# Mutating a nanobody against a WXG100 protein

The target is a WXG100 family type VII secretion target from Verrucomicrobiota.

Target sequence: MTGAQNRLLGLLKDLQAHWDRTRECWRDDKALEFEQRFLNELTSQVNQTIAALDTLERVLQQIRRDCE

Starting nanobody, numbered sequentially along its chain: EVQLVESGGGLVQPGGSLRLSCAASGRSFSLAAMAWYRQAPGKGRELVAGITDGGSTVYADSVKGRFTISRDNAKNTLYLQMNSLRPEDTAVYYCAAMVVLLLPSGLQREEAYGYWGQGTLVTVSS

Computed backbone of the complex, before any changes:
């Protein structure tokens, strides 16, 4: 789980770098809408997924202890 | 896993001050942003203040000049200094955190905060 979370964060950092480069030549109202509609929503989904993976790991650890 | 525990709530008279704390514990993820939200009786939850790991802040207009958000990254602790309290500040105050922030506007997106505390009640009344 921690490795998966770190890989996800790394991919987002790469995406942000590509977006920053794109923003150098795409700066109209449609670029702003793309940020608001897609990049902020993606950020929300990734943060929610990271938290859910923490919860899942806790549940799986408890199940494994109960089987021991 | 990140767990958030708020403290410092209580009853205070108008014009008074309180300092809220939020201890973050668990995994050693860097938290890109932390925030205080509040929910007054019968109302929706609203952002009070947010702060990034780099120290950039946002405040609700209703609290600017009266409240100060801060964080101690070494202790993983978030603070809210509340001065000049008013009855309309009465609410349950929640600590929230997110691991990744791609855009500054994301600091204000409630759904981007994946971790939430239990809340601490602040009552401002005579």
């Amino acid at each position: 789980m921690t490795g998966a979370q770190n890989r996800l964060l790394g991919l987002l950092k790469d995406l942000q770098a590509h977006w920053d480069r794109t923003r150098e030549c795409w700066r109209d109202d449609k670029a702003l809408e793309f940020e608001q509609r897609f990049l902020n929503e993606l950020t929300s989904q990734v943060n929610q997924t990271i938290a859910a993976l923490d919860t899942l790991e806790r549940v799986l650890q408890q199940i494994r202890r109960d089987c021991e | 896993e990140v767990q958030l525990v708020e403290s410092g709530g209580g009853l205070v008279q108008p014009g008074g001050s309180l300092r809220l704390s939020c201890a973050a514990s668990g995994r050693s993820f860097s938290l890109a942003a932390m925030a205080w939200y509040r929910q007054a009786p019968g109302k929706g939850r609203e952002l009070v203040a947010g702060i990034t790991d780099g120290g950039s802040t946002v405040y609700a207009d209703s609290v600017k000049g009266r409240f100060t958000i801060s964080r101690d990254n070494a202790k993983n602790t978030l603070y809210l200094q509340m001065n000049s309290l008013r009855p309309e500040d009465t609410a349950v105050y929640y600590c929230a955190a997110m691991v990744v922030l791609l855009l500054p506007s994301g600091l204000q997106r409630e759904e981007a905060y994946g971790y939430w505390g239990q809340g601490t009640l602040v009552t401002v009344s005579s």

All structures and outcomes here are computed predictions, not measurements.

## Design 1

Changing binder Val99 to Ala, Leu103 to Ser and Gly114 to Ala, all in CDR3, seems to do nothing to predicted binding. Ala99 loses target Leu9, Ser103 trades packing against target Leu39 for a hydrogen bond to Glu35, and Ala114 settles against target Asn47 and Gln48. Gains and losses may cancel. The starting design remains the incumbent, the best so far.

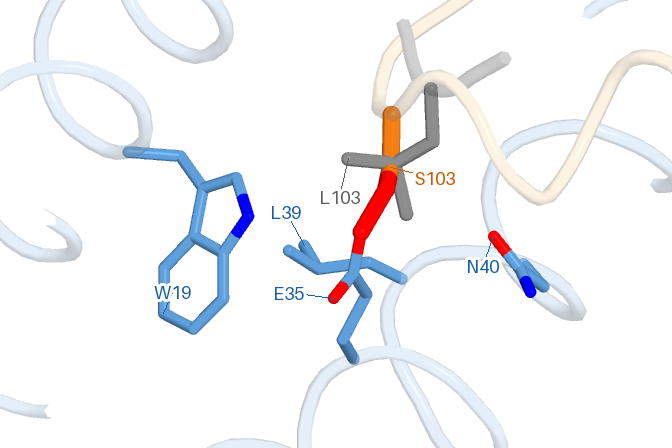
Leu103 to Ser near target Glu35 and Leu39, with the old side chain gray, the new one orange and target residues blue. Here and below, any dashes link polar atoms that lie close in one sampled model; a bond that most other predictions lack is treated as absent in the text.

## Design 2

Binding-wise, the variant with Arg27 to Lys, Leu101 to Thr and Tyr115 to Lys is predicted to be severely impaired. It cannot be placed reliably on the target. Arg27 in CDR1 and Leu101 make only glancing contacts in the incumbent, whereas Tyr115 rests on target Ala51 and hydrogen-bonds to Asp54. Losing the tyrosine is a plausible but unproven cause.

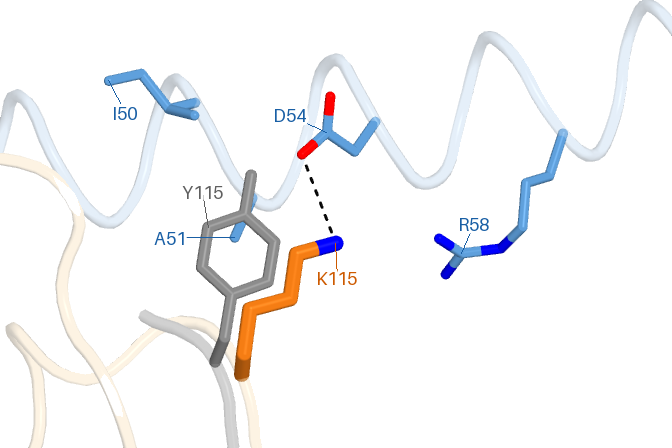
Tyr115 to Lys near target Ala51, Asp54 and Arg58.

## Design 3

There is reason to expect that Arg109 to Gln with Ala112 to Phe makes binding weaker. Arg109 forms a salt bridge with target Glu41 and hydrogen bonds with Asn40 and Ser44; the shorter, neutral glutamine keeps none of these. Phe112 spreads over target Asn40, Thr43 and Ser44, apparently without compensating.

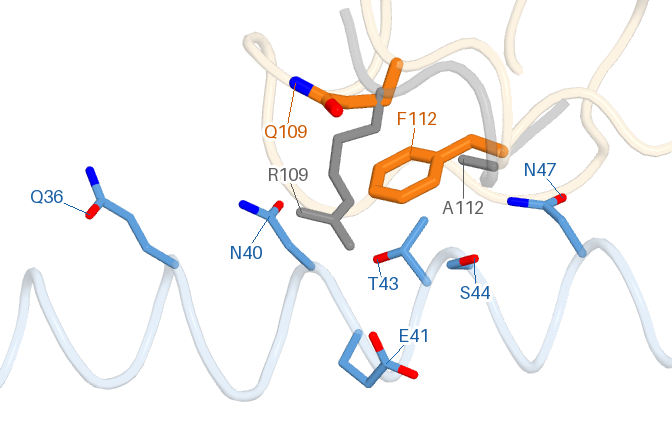
Ala112 to Phe and Arg109 to Gln near target Asn40, Glu41 and Ser44.

## Design 4

The variant with Met98 to Glu and Arg109 to Ser is set against the incumbent, and its computed binding is far inferior. No dependable pose emerges. Serine cannot replace the arginine's salt bridge, and glutamate introduces a charge where methionine lies against target Asn47. Either could contribute.

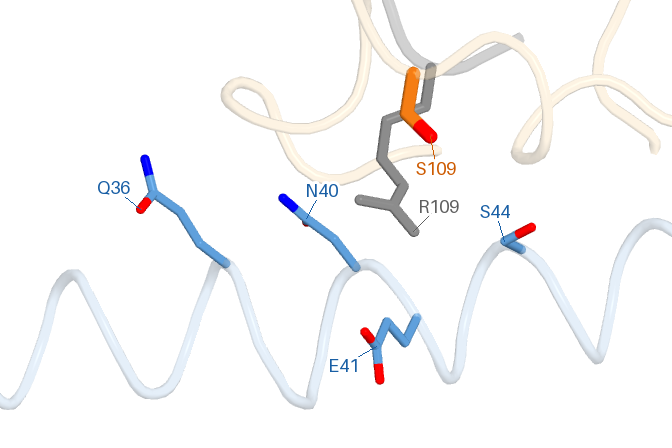
Arg109 to Ser near target Asn40, Glu41 and Ser44.

## Design 5

If Val100 to Trp and Ala112 to Leu are engineered into this binder, the target is predicted to find it a looser partner. Trp100 reaches further, adding target Leu15, Leu42 and Thr43, and Leu112 also meets that threonine. However, binder Val99, Leu102 and Ser105 lose contacts, suggesting that the extra bulk displaces the surrounding loop.

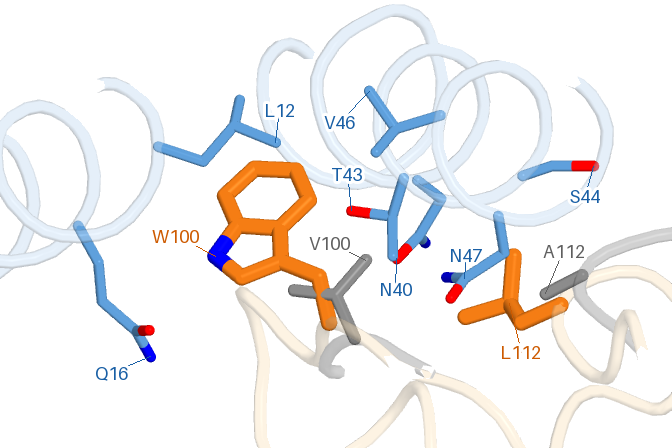
Val100 to Trp and Ala112 to Leu near target Leu12, Thr43 and Val46.

## Design 6

Changing Leu103 to Gly, Glu111 to Thr and Gly114 to Ala seems to help predicted binding. Thr111 removes a negative charge near target Glu41 and hydrogen-bonds to Ser44. Ala114 adds a methyl against target Asn47 and Gln48. Gly103 gives up its packing, while neighbouring Leu102 gains target Leu15 and Leu42. Relief of repulsion may contribute, but no mutation is isolated. All three enter the new incumbent.

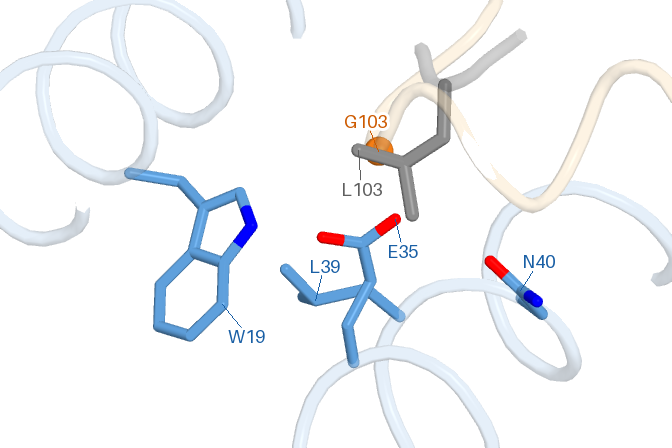
Leu103 to Gly near target Trp19, Glu35 and Leu39.

## Design 7

The variant with Met98 to Glu, Val99 to Ala and Pro104 to Arg is greatly impaired in modelled binding. Its placement is too uncertain to read contacts from. In the incumbent, Val99 touches target Leu9, and Pro104 lies against target Arg23 and Glu35. Glu98 also appears in design 4, which makes it a suspect.

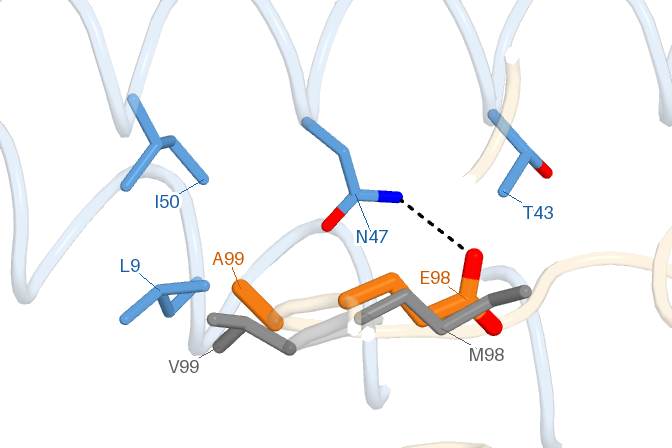
Val99 to Ala and Met98 to Glu near target Leu9, Thr43 and Asn47.

## Design 8

There is reason to expect that Tyr113 to Gln makes binding much weaker. This mutation alone leaves no reliable pose, yet the tyrosine only grazes target Gln48, so contacts do not explain the loss. The ring may instead support the shape of CDR3.

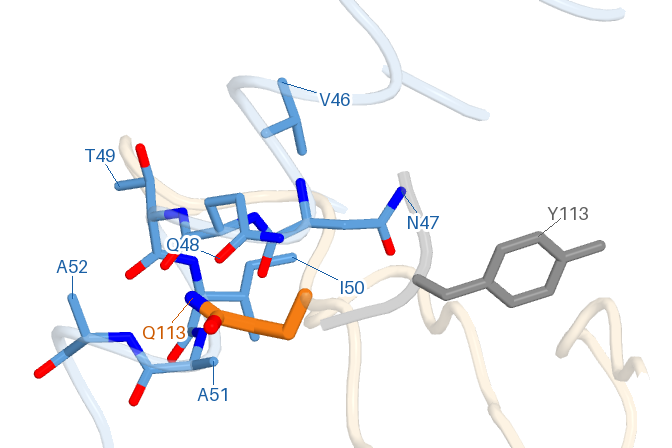
Tyr113 to Gln, laid onto the incumbent's pose, near target Asn47, Gln48 and Ala51.

## Design 9

Set against the incumbent, the variant with Gly54 to Ser, Arg109 to Tyr and Thr111 to Glu is indistinguishable in predicted binding. Binder position 54, in CDR2, has no lasting contact either way. Tyr109 replaces the salt bridge to target Glu41 with a hydrogen bond, perhaps an adequate substitute. Glu111 returns without net cost, which cautions against crediting design 6 to charge alone.

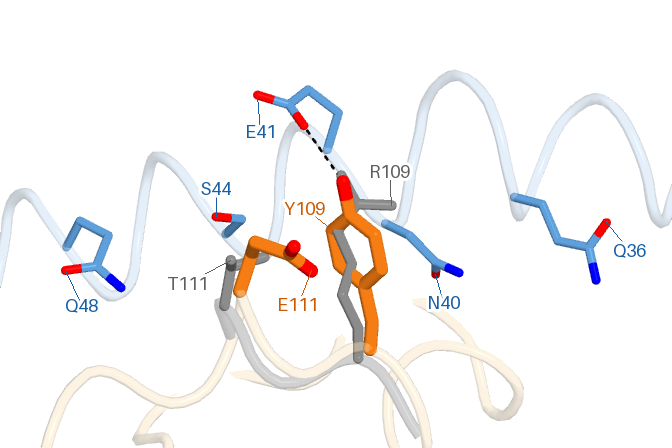
Arg109 to Tyr and Thr111 to Glu near target Glu41, Ser44 and Gln48.

## Design 10

If Gly106 to Leu, Arg109 to Gln and Ala112 to Phe are introduced, the target is expected to find the binder a far looser partner. Gln109 again disengages, while positions 106 and 112 lose backbone hydrogen bonds to target Asn40 and Ser44, respectively. Hydrophobic bulk appears a poor exchange for hydrogen bonds on this polar patch.

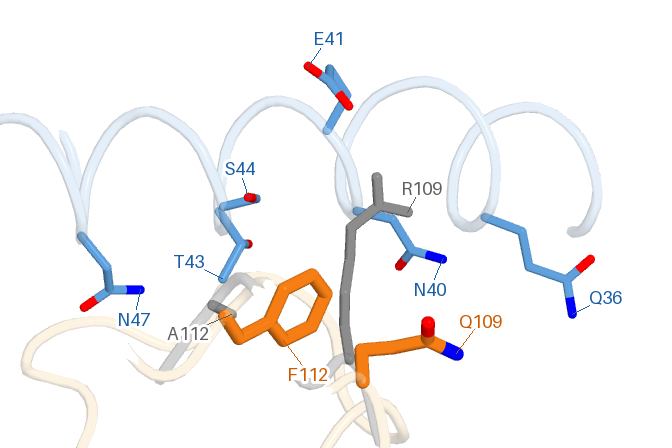
Ala112 to Phe and Arg109 to Gln near target Asn40, Glu41 and Thr43.

## Design 11

Changing Val99 to Gln and Val100 to Ser seems to leave predicted binding where it is. Gln99 still touches target Leu9, though Ser100 lets go of target Leu12. Both keep their backbone hydrogen bonds to target Asn47, which may explain the tolerance, since such bonds need no particular side chain.

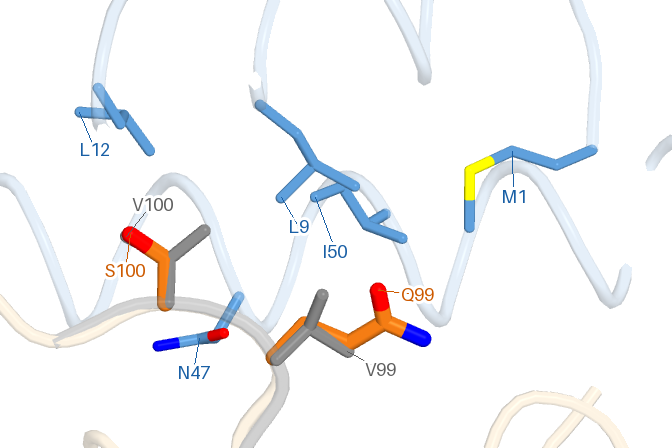
Val100 to Ser and Val99 to Gln near target Leu9, Leu12 and Asn47.

## Design 12

Binding-wise, the Pro104 to Arg variant is predicted to be improved. Proline's packing against target Arg23 and Glu35 gives way to a backbone hydrogen bond with that glutamate, and no salt bridge appears. Binder Val99 also gains a backbone bond to target Lys13. Replacing proline frees an amide and loosens the backbone, possibly letting the loop settle better. Arg104 joins the incumbent.

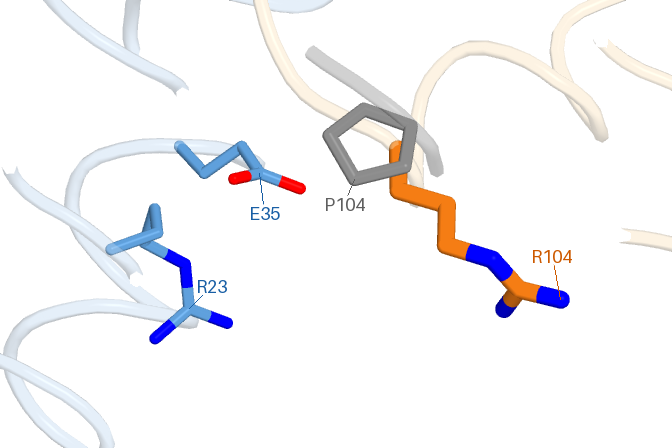
Pro104 to Arg near target Arg23 and Glu35.

## Design 13

There is reason to expect that Met98 to His weakens binding. Histidine presses against target Thr43 and Asn47, which methionine only brushes, and hydrogen-bonds to the latter. Yet binder Arg109 and Thr111 both lose hydrogen bonds to target Ser44. The local gain seems to disturb more useful contacts nearby.

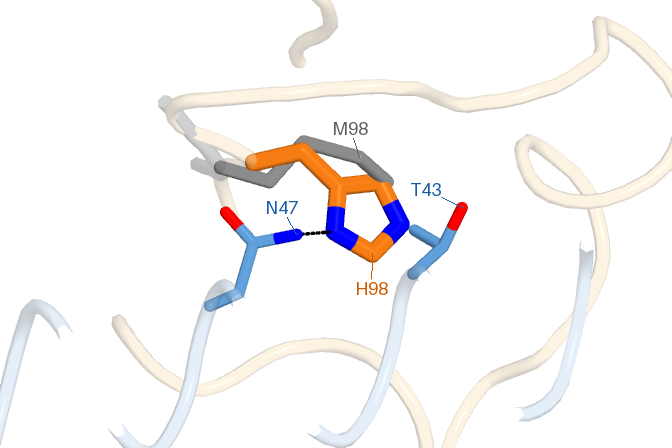
Met98 to His near target Thr43 and Asn47.

## Design 14

The variant with Arg27 to Pro and Ser105 to Gly is set against the incumbent, and its modelled binding is inferior. Pro27 loses the salt bridge that arginine now makes with target Asp54, and Gly105 loses serine's hydrogen bonds to target Glu35 and Asn40. Either loss could be responsible.

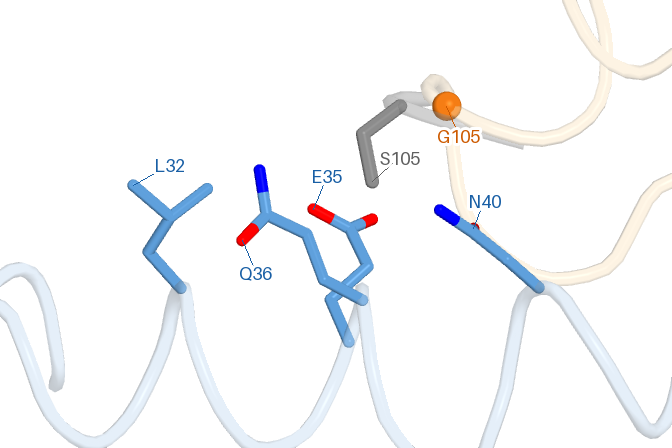
Ser105 to Gly near target Glu35 and Asn40.

## Design 15

If Gly106 to Ala and Ala114 to Gly are built in, the target is predicted to find the binder an essentially unchanged partner. Ala106 swaps a backbone hydrogen bond for packing against target Asn40 and Thr43, while Gly114 gives up close contact with target Asn47 and Gln48. The effects may be small or offsetting, and the incumbent stays.

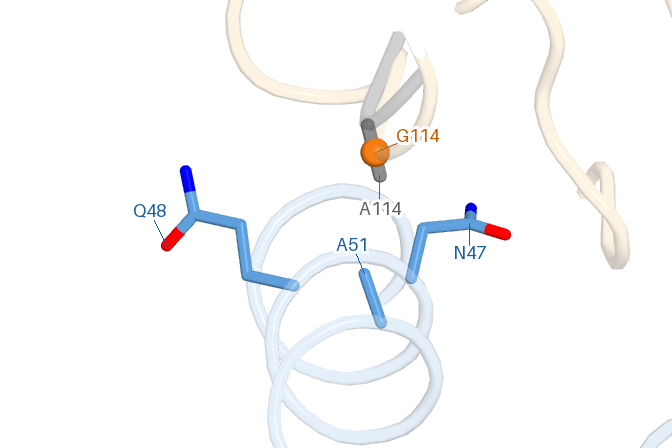
Ala114 to Gly near target Asn47, Gln48 and Ala51.

## Design 16

Changing Leu102 to Thr, Ser105 to Lys and Arg109 to Tyr seems to hurt predicted binding badly. Thr102 makes hydrogen bonds but leaves hydrophobic target Leu15 and Leu42. Lys105 finds no stable partner, and Tyr109, unlike in design 9, misses target Glu41. Losing hydrophobic and polar anchors together probably explains the large drop.

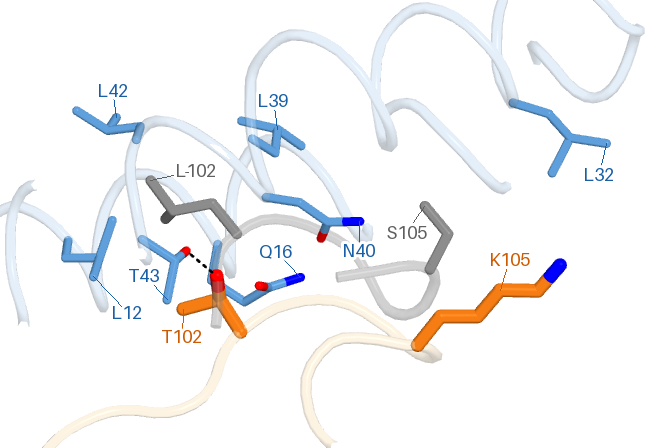
Leu102 to Thr and Ser105 to Lys near target Gln16, Asn40 and Leu42.

## Design 17

The variant with Phe29 to Tyr and Val100 to Ile is improved in computed binding. In CDR1, where phenylalanine has no lasting contact, Tyr29 hydrogen-bonds to target Gln5 and Asp54 and lies against target Leu9 and Ile50. The slightly larger Ile100 keeps target Leu12 and adds Leu9, Lys13 and Val46. The new hydroxyl and the fuller packing may both help, and both mutations are kept.

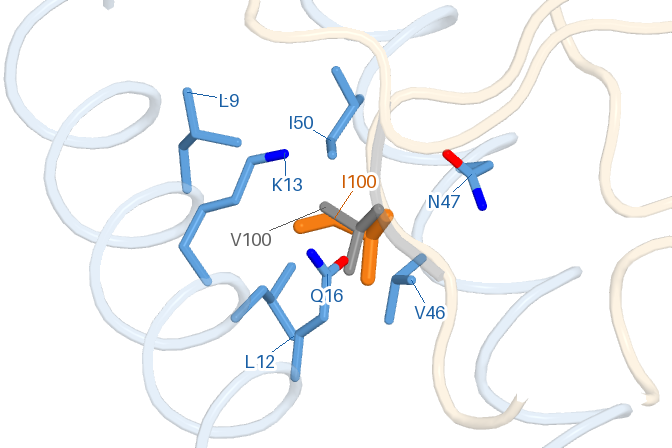
Val100 to Ile near target Leu9, Leu12, Lys13 and Val46.

## What this target wants

Design 17 is the best overall, with predicted binding far better than the start's and a moderately confident interface. It carries Phe29 to Tyr, Val100 to Ile, Leu103 to Gly, Pro104 to Arg, Glu111 to Thr and Gly114 to Ala.

Final sequence: EVQLVESGGGLVQPGGSLRLSCAASGRSYSLAAMAWYRQAPGKGRELVAGITDGGSTVYADSVKGRFTISRDNAKNTLYLQMNSLRPEDTAVYYCAAMVILLGRSGLQRETAYAYWGQGTLVTVSS

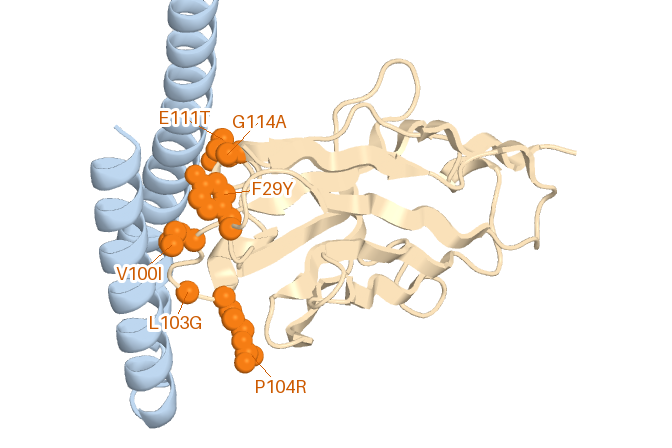
The final complex, with the target pale blue, the binder pale orange and side chains that differ from the start as orange spheres.

The predictions favor a CDR3 that matches both hydrophobic and polar patches on the target's helices. Medium aliphatic side chains at binder positions 100 and 102 cover target Leu9, Leu12, Leu15 and Leu42, although serine is tolerated at position 100 with the backbone bond to target Asn47 intact. Binder Ser105, Arg109 and Thr111 supply polar partners for target Glu35, Asn40, Glu41 and Ser44, while binder Tyr29 and Tyr115 hydrogen-bond to target Asp54.

Single mutations give the clearest preferences in the binder: arginine over proline at 104, methionine over histidine at 98, and tyrosine over glutamine at 113. Less directly, combined mutations argue against glutamate at 98, lysine at 115, bulk at 112, and side chains at 105 or 109 that abandon their polar partners. The predictions favor extra packing where the loop's hydrogen-bond network largely survives.